# A nanobody against a RutC family protein, mutation by mutation

The surface this nanobody covers, on a RutC family protein from leotiomyceta, is made mostly of loops, with one strand at its edge. It mixes nonpolar side chains, exposed backbone and a few charges. Every binding effect and contact described here comes from computed structures; none has been measured.

Target: MPALKKVEVITDGAPAPLPFYSQGVKVGDMVYVSGSLGIDPSTGKFVEGTVADRTTQILKNISNILEAAGTSLHNAVKLNVFLTDMENFSILNEAYEKFFTQGVRPIRTCVAVKQLPFGTDVEIEASAHL

Starting nanobody: QVKLEESGGGSVQAGGSLRLSCAASGHTSNALASGWFRQVPGKEREGVARILKRNDVAWYADSVRDRFTISQDNAKNTVYLQMNSLKLEDTAIYYCTLQLLSDNPSQYFETVWGQGTQVTVSS

Predicted complex (target, then binder):
């Protein structure tokens, strides 16, 4: 059997990765997407507004990475959601649910953490199948 | 202050080729990626190609895939766009970009833009 190799995924539709991680990688039939922040890829700035606005931008960024890998959010398997305050759970869900309206929804973990990079309030990582 | 200077634009007949160059000057040690955008008058800018500084992995817009090639020479702080099999719809102002990790706590990266260079494709 051929050895599995990591294939880097890159797109213009998500923030450029730091030197030591990738936007996404393909391995076998799976795509793994780095934890994403609510950053507009065209400006490099965090989207203003609430957790809902940043969640929307995060899921757009993840969607663009998955599309560049040859799949889509429809094929998402697992999302891990990190908030800095669980009081934002319902507003997160309002934005989140708009992206998962068809078929089998991905499994999810949502937890609160002490801090996120740059002091933001939501981060999401994802995996999907090809 | 980082500055970008594009060169290599001009007029060419459809099916022809052009090579754009973009030289960066100033502090670029925190650069993440270089890229090319283009703008047709009356339309929004669109991304054309991007290349990561660390490993030369490249992205291309679907409209230019297999016709355009982005490359870089990091020793010369220069990025290139080789444009082959040019079409009328490739006529645009082409902008070089450099994305730098930002020191601003509210901003992930900053984008430096060149002045743009005109590419005109005629039939």
């Amino acid at each position: 059997m051929p050895a599995l190799k990591k294939v880097e995924v890159i797109t213009d539709g998500a923030p450029a990765p730091l030197p030591f991680y990738s936007q996404g990688v393909k391995v076998g039939d799976m795509v793994y997407v780095s934890g994403s922040l609510g950053i507009d890829p065209s400006t490099g700035k965090f989207v203003e507004g609430t957790v809902a606005d940043r969640t929307t931008q995060i899921l757009k960024n993840i969607s663009n990475i998955l599309e560049a890998a040859g799949t889509s959010l429809h094929n998402a398997v697992k999302l891990n959601v990190f908030l800095t305050d669980m009081e934002n759970f319902s507003i997160l869900n309002e934005a989140y649910e708009k992206f998962f309206t068809q078929g089998v929804r991905p499994i999810r973990t949502c937890v609160a953490v002490k801090q996120l990079p740059f002091g933001t309030d939501v981060e999401i990582e994802a995996s999907a199948h090809l | 202050q980082v500055k970008l200077e594009e060169s290599g634009g001009g007029s060419v007949q459809a099916g022809g080729s052009l090579r754009l160059s973009c030289a960066a000057s100033g502090h670029t040690s925190n650069a993440l990626a270089s890229g090319w955008f283009r703008q047709v008058p009356g339309k929004e800018r669109e991304g054309v190609a991007r290349i990561l500084k660390r490993n030369d992995v490249a992205w291309y817009a679907d409209s230019v895939r297999d016709r355009f090639t982005i490359s870089q020479d990091n020793a010369k702080n220069t990025v290139y766009l080789q444009m082959n099999s040019l079409k009328l719809e490739d006529t645009a102002i082409y902008y070089c970009t450099l994305q730098l990790l930002s020191d601003n706590p509210s901003q992930y990266f900053e984008t430096v833009w060149g002045q743009g260079t005109q590419v005109t494709v005629s039939s």

Residues are numbered sequentially along each chain, not by an antibody scheme. At the start, the binder's CDR2 lies along target E8 to D12 and reaches target P17 to S22, while CDR1 meets the loop around target L18. CDR3 spans that loop, the stretch from target I39 to K45, and target F118. All mutations are in the binder, and each step is made on and compared with the baseline, the best design so far.

## Step 1: L32I + R54W

Binder L32, in CDR1, rests against target A16, L18 and P19. Binder R54, in CDR2, forms a salt bridge with target E8, lies against P19, and hydrogen-bonds to S22 and the backbone of P19 and Y21.

Next to the baseline, this variant is predicted to bind worse. The model cannot place it reliably, so there are no new contacts to read. Tryptophan lacks arginine's charge and spread of hydrogen-bond donors, a plausible cost, but either mutation could be responsible.

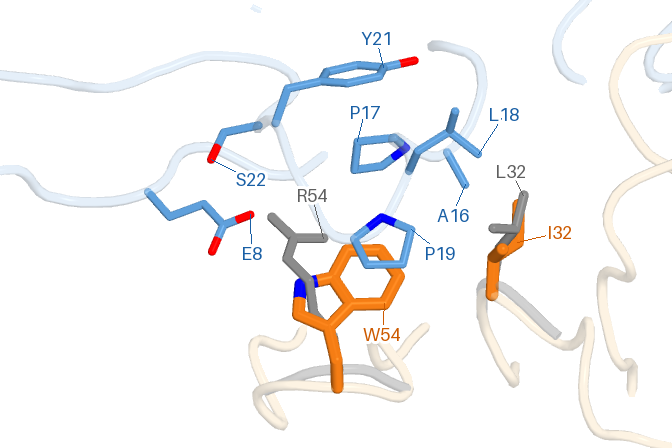
R54W and L32I near target E8, A16 to P19, Y21 and S22, with old side chains in gray, new ones in orange and target residues in blue. The close-ups each come from a single predicted structure, whose polar contacts are dashed; the text counts only contacts that most of the models share.

## Step 2: L32I + P105F

The same replacement of binder L32, beside target A16, L18 and P19, is paired with one in CDR3, where binder P105 only grazes target F118.

With L32I + P105F, predicted binding weakens sharply, and again no trustworthy complex emerges. Isoleucine branches closer to the backbone than leucine, and removing a proline can loosen a loop. Either might disturb the fit.

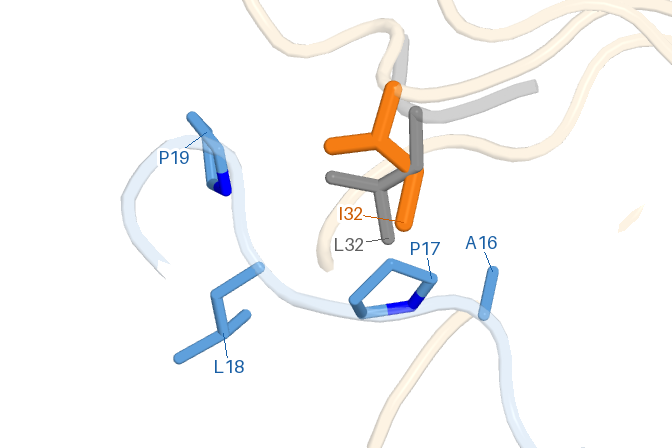
L32I beside target A16, P17, L18 and P19.

## Step 3: V57K

Binder V57, in CDR2, sits against target E8 and I10.

The binder with V57K is expected to bind about as avidly as the baseline, and the mutation is not kept. Lysine retains both contacts and adds a hydrogen bond to the backbone of target E8, but forms no salt bridge. Its hydrocarbon stem probably stands in for valine, while the new bond may only replace one to water.

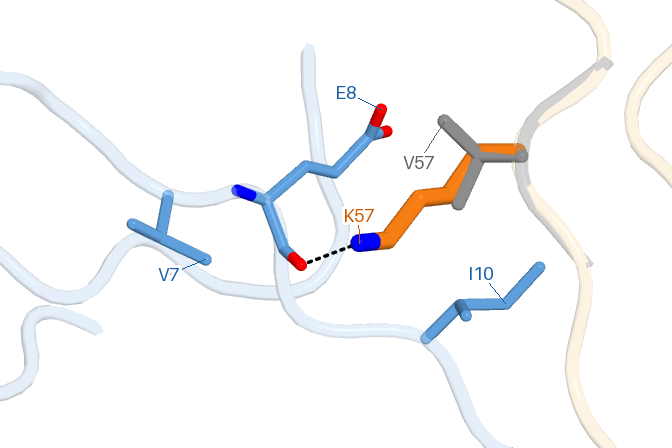
V57K with target V7, E8 and I10.

## Step 4: S106G

Binder S106, in CDR3, makes only glancing contact with target F46.

Relative to the baseline, S106G makes the nanobody a better predicted binder, and it is carried forward. G106 forms a backbone-to-backbone hydrogen bond with target F46. Glycine has no side chain and can adopt unusual backbone angles, which likely lets the loop approach more closely. The gain comes even though binder L32 loses touch with target P19 and binder Y108 loses a hydrogen bond to target Y21.

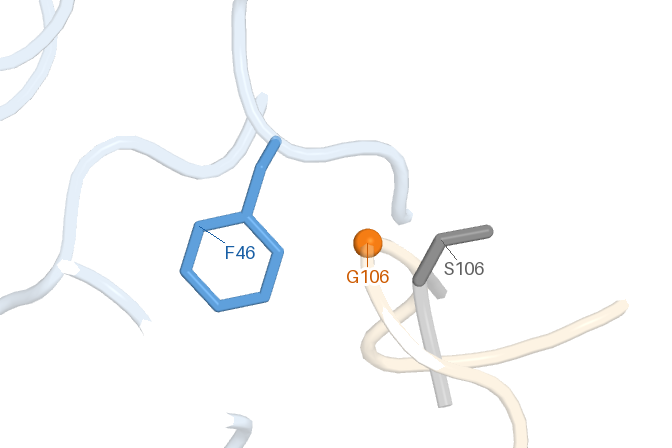
S106G next to target F46.

## Step 5: L32F + L101F

Binder L32 now touches target A16 and L18, and binder L101, in CDR3, also leans on target L18.

The L32F + L101F variant is predicted to bind far less avidly than the baseline. Its position on the target is too uncertain to interpret. Two aromatic rings converging on one target leucine may overcrowd the site, though their separate effects are unknown.

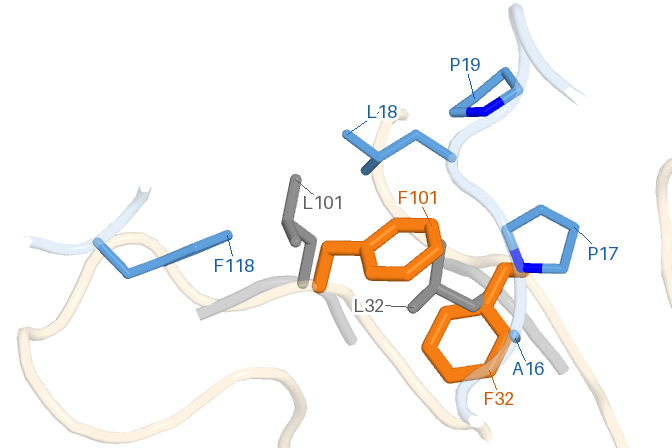
L101F and L32F around target A16 to P19 and F118.

## Step 6: L32F + N55W

Binder L32 contacts target A16 and L18, while binder N55, in CDR2, hydrogen-bonds to target E8.

Next to the baseline, this variant is predicted to bind far worse, with no dependable docked structure. Tryptophan puts a large ring where a small amide served the glutamate. However, L32F is shared with the previous step, so the loss cannot be pinned on N55W.

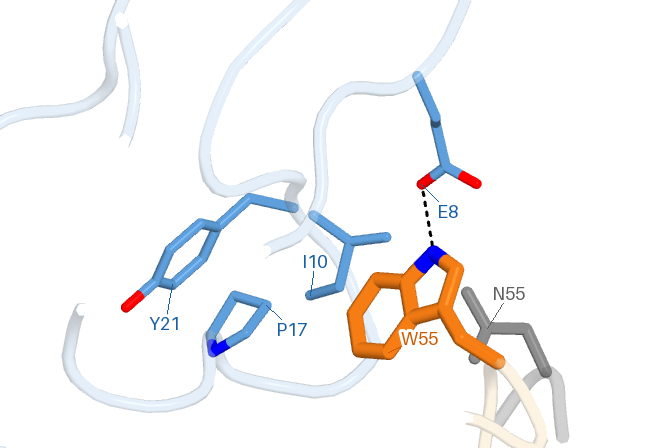
N55W near target E8, I10, P17 and Y21.

## Step 7: L32M

Here binder L32, against target A16 and L18, is changed on its own.

With L32M, modelled binding weakens greatly, and the complex again cannot be placed with confidence. Methionine is similarly nonpolar, but longer and unbranched. The site therefore seems to need leucine's particular shape, which would also fit the results of the pairs containing isoleucine or phenylalanine here.

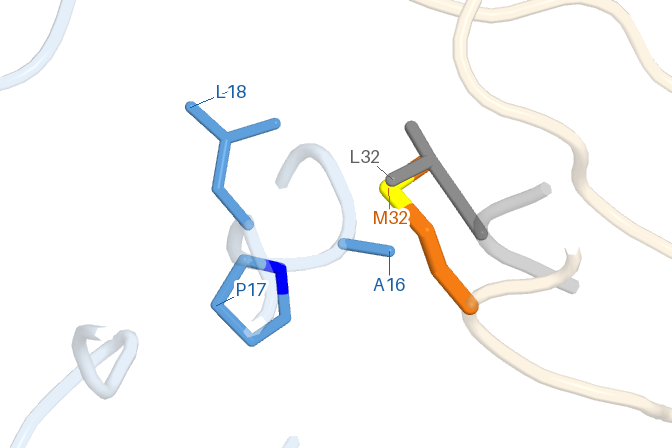
L32M beside target A16, P17 and L18.

## Step 8: L101G

Binder L101 lies against the side chain of target L18.

The binder with L101G is expected to bind less avidly than the baseline. Glycine makes no lasting contact with the target. Binder L32 regains target P19 and binder Y108 regains its hydrogen bond to target Y21, but these do not compensate. The leucine probably helps by shielding target L18 from water, and glycine may also leave CDR3 floppier.

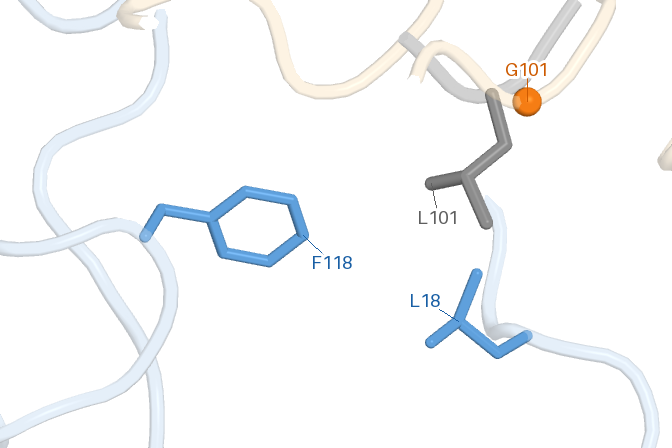
L101G with target L18 and F118.

## Step 9: Q107E

Binder Q107, in CDR3, hydrogen-bonds to the backbone of target T43 and lies along target K45.

Relative to the baseline, Q107E gives a roughly equivalent predicted binder, and it is not adopted. Glutamate forms a salt bridge with target K45 but gives up the bond to T43. This looks like an even trade: charge pairs near the surface compete with water and often add little.

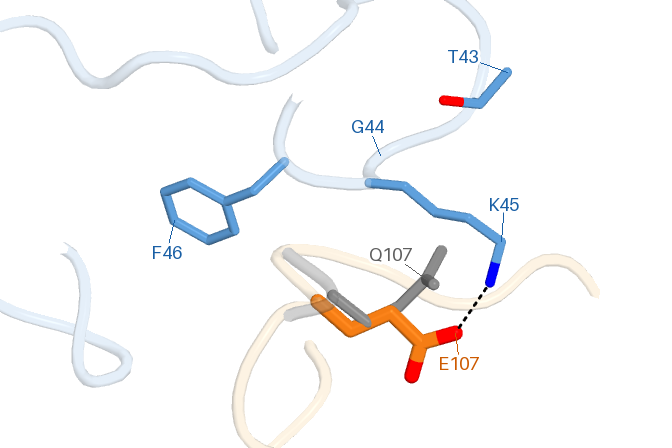
Q107E alongside target T43 to F46.

## Step 10: Y108L

Binder Y108, in CDR3, nestles among target P15, L18, I39 and F118. It hydrogen-bonds to the backbone of target A16, and its own backbone bonds to that of target G44.

The Y108L variant is predicted to bind less avidly than the baseline. Leucine keeps target L18, I39, F118 and the G44 bond, but loses P15 and A16. Binder L101 also slips off target L18, while binder L32 regains target P19. Tyrosine probably suits this pocket because its ring fills the space and its hydroxyl reaches backbone beyond.

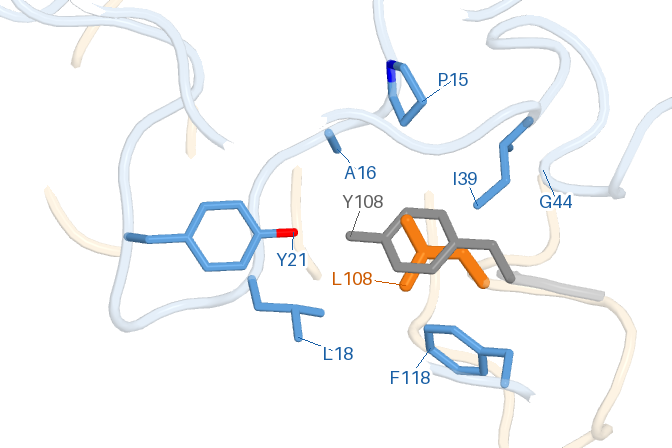
Y108L among target P15, A16, L18, Y21, I39, G44 and F118.

## Step 11: G106T + Q107E

Binder G106 makes the backbone hydrogen bond to target F46, and binder Q107 contacts target T43 and K45.

Next to the baseline, this variant is predicted to bind far worse. E107 lies against target K45 and forms the salt bridge, but T106 only brushes target F46, without the backbone bond. Because Q107E alone was neutral, threonine is the likelier cause.

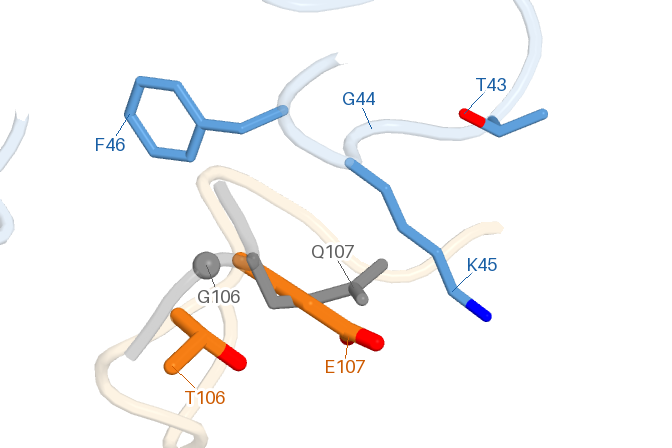
Q107E and G106T beside target T43 to F46.

## Step 12: N104D

Binder N104, in CDR3, has no persistent contact with the target.

With N104D, predicted binding improves, and the mutation joins S106G in the baseline. Aspartate makes no persistent contact either. Elsewhere, binder R54 recovers the hydrogen bond to target S22 seen in the starting model, and binder F109 loses target P41. These shifts do not clearly explain the gain; an effect on loop shape or overall charge is possible.

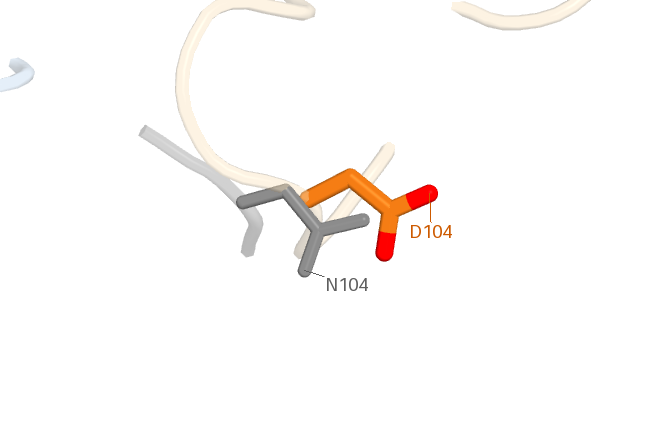
N104D, with no target residue close enough to be drawn.

## Step 13: G106T

Binder G106, bonded to the backbone of target F46, is now replaced alone.

The binder with G106T is expected to bind far less avidly than the baseline. Threonine merely skims target K45 and F46, and the backbone bond disappears. Binder R50 picks up contact with target D12 and bonds to the backbone of target T11 and A14, without offsetting the loss. Glycine, serine and threonine together suggest that a side chain here obstructs the meeting of the two backbones.

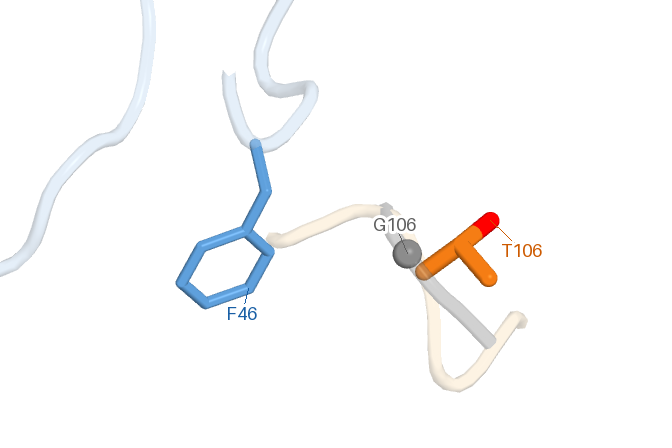
G106T next to target F46.

## Step 14: R54Y + Q99V

Binder R54 ties together target E8, P19, Y21 and S22. Binder Q99, in CDR3, lightly touches target A16 and P41.

Relative to the baseline, this pair makes the nanobody a much poorer predicted binder, and no reliable arrangement is found. Like tryptophan, tyrosine cannot reproduce arginine's salt bridge. That is a reasonable suspect, but R54 has only been changed in pairs, and Q99V may contribute.

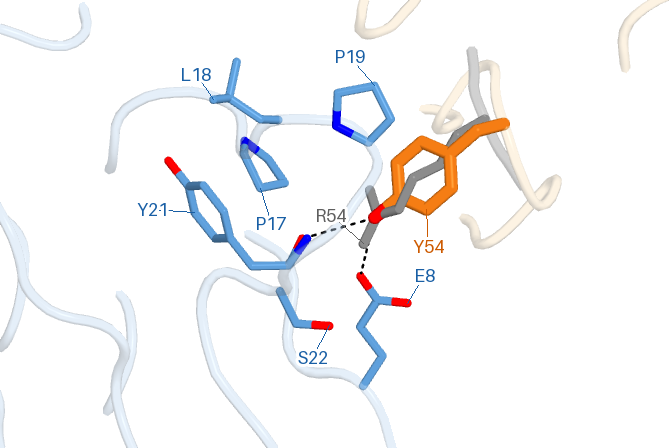
R54Y near target E8, P17 to P19, Y21 and S22.

## Step 15: Y108G

Binder Y108 fills the pocket of target P15, L18, I39 and F118, with hydrogen bonds to the backbone of target A16, L18 and G44.

The Y108G variant is predicted to bind less avidly than the baseline. Glycine only grazes target G44, F46 and F118, and binder G106 and Q107 lose their bonds to target F46 and T43. Farther off, binder F37 gains target D12, and binder R50 trades its D12 salt bridge for contacts with target I10 and T11. The tyrosine apparently steadies its neighbors as well as filling the pocket.

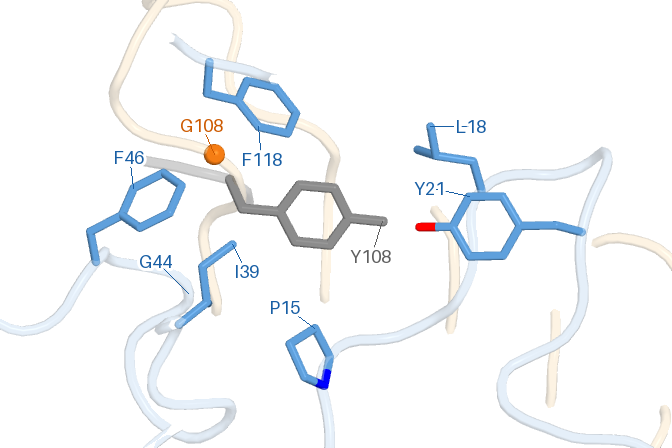
Y108G among target P15, L18, Y21, I39, G44, F46 and F118.

## Step 16: F109V

Binder F109, in CDR3, lies over target T43 and G44.

Next to the baseline, the F109V variant is predicted to bind far worse. Valine makes a backbone-to-backbone hydrogen bond with target G44 but loses the ring's packing. Binder Y108 gains contact with target A16, while binder L32 loses target L18 and binder R54 loses target S22. A broad ring probably covers this turn better and helps hold the whole binder in position.

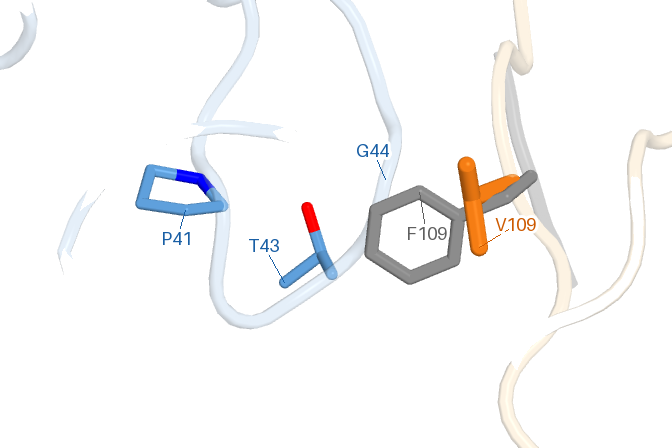
F109V beside target P41, T43 and G44.

## Step 17: V57A + Q107Y

Binder V57 sits against target E8 and I10. Binder Q107 bonds to the backbone of target T43 and lies along target K45.

With V57A + Q107Y, predicted binding improves, and both mutations are kept. Alanine has only faint contact with target E8 and I10. Tyrosine rests on target K45 without the T43 bond, and binder R50 gains packing against target D12. An aromatic face can pair well with lysine's long side chain, but neither mutation is tested alone, so the credit cannot be divided.

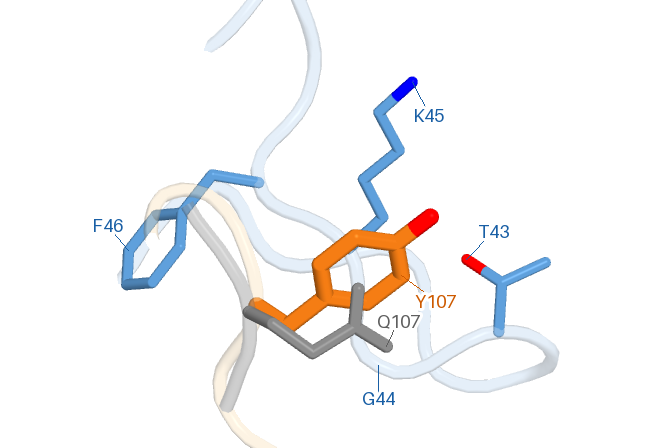
Q107Y alongside target T43 to F46.

## What this target wants from a binder

The best design carries V57A + N104D + S106G + Q107Y. It is predicted to bind far better than the starting nanobody, and its interface is modelled with confidence.

Final nanobody: QVKLEESGGGSVQAGGSLRLSCAASGHTSNALASGWFRQVPGKEREGVARILKRNDAAWYADSVRDRFTISQDNAKNTVYLQMNSLKLEDTAIYYCTLQLLSDDPGYYFETVWGQGTQVTVSS

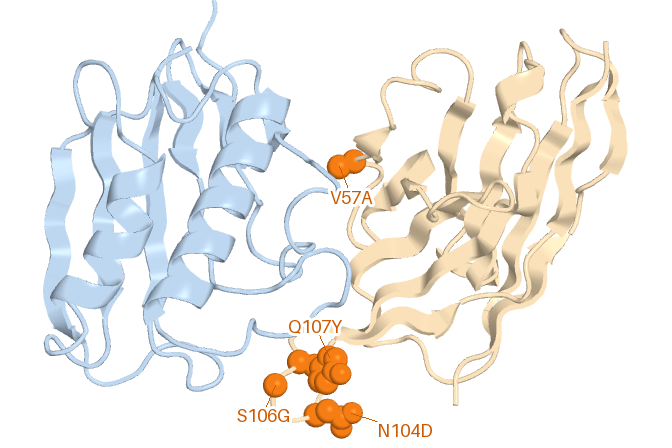
The whole final complex, with the target pale blue, the binder pale orange and side chains that differ from the start as orange spheres.

The predictions favor a CDR3 that hugs the target's backbone: glycine at binder 106 for the bond to target F46, tyrosine at 108 for the pocket of target P15, L18, I39 and F118, and phenylalanine at 109 over target T43 and G44. Around target L18, they favor leucines at binder 32 and 101.

In CDR2, the preferred model keeps binder R54 and N55 on target E8, binder R50 paired with target D12, and binder L52 and W59 against target I10. Support here is less direct, since these residues are either unchanged or changed only in pairs. Binder positions 57 and 107 appear more tolerant, with alanine and tyrosine favored as a combination, and aspartate is favored at 104 for reasons that remain unclear.

The predictions argue against adding a side chain at binder 106, shrinking 101, 108 or 109, or replacing L32 even conservatively, and more tentatively against aromatics at 54. A new salt bridge or hydrogen bond is not enough by itself to improve predicted binding, particularly when it costs close packing.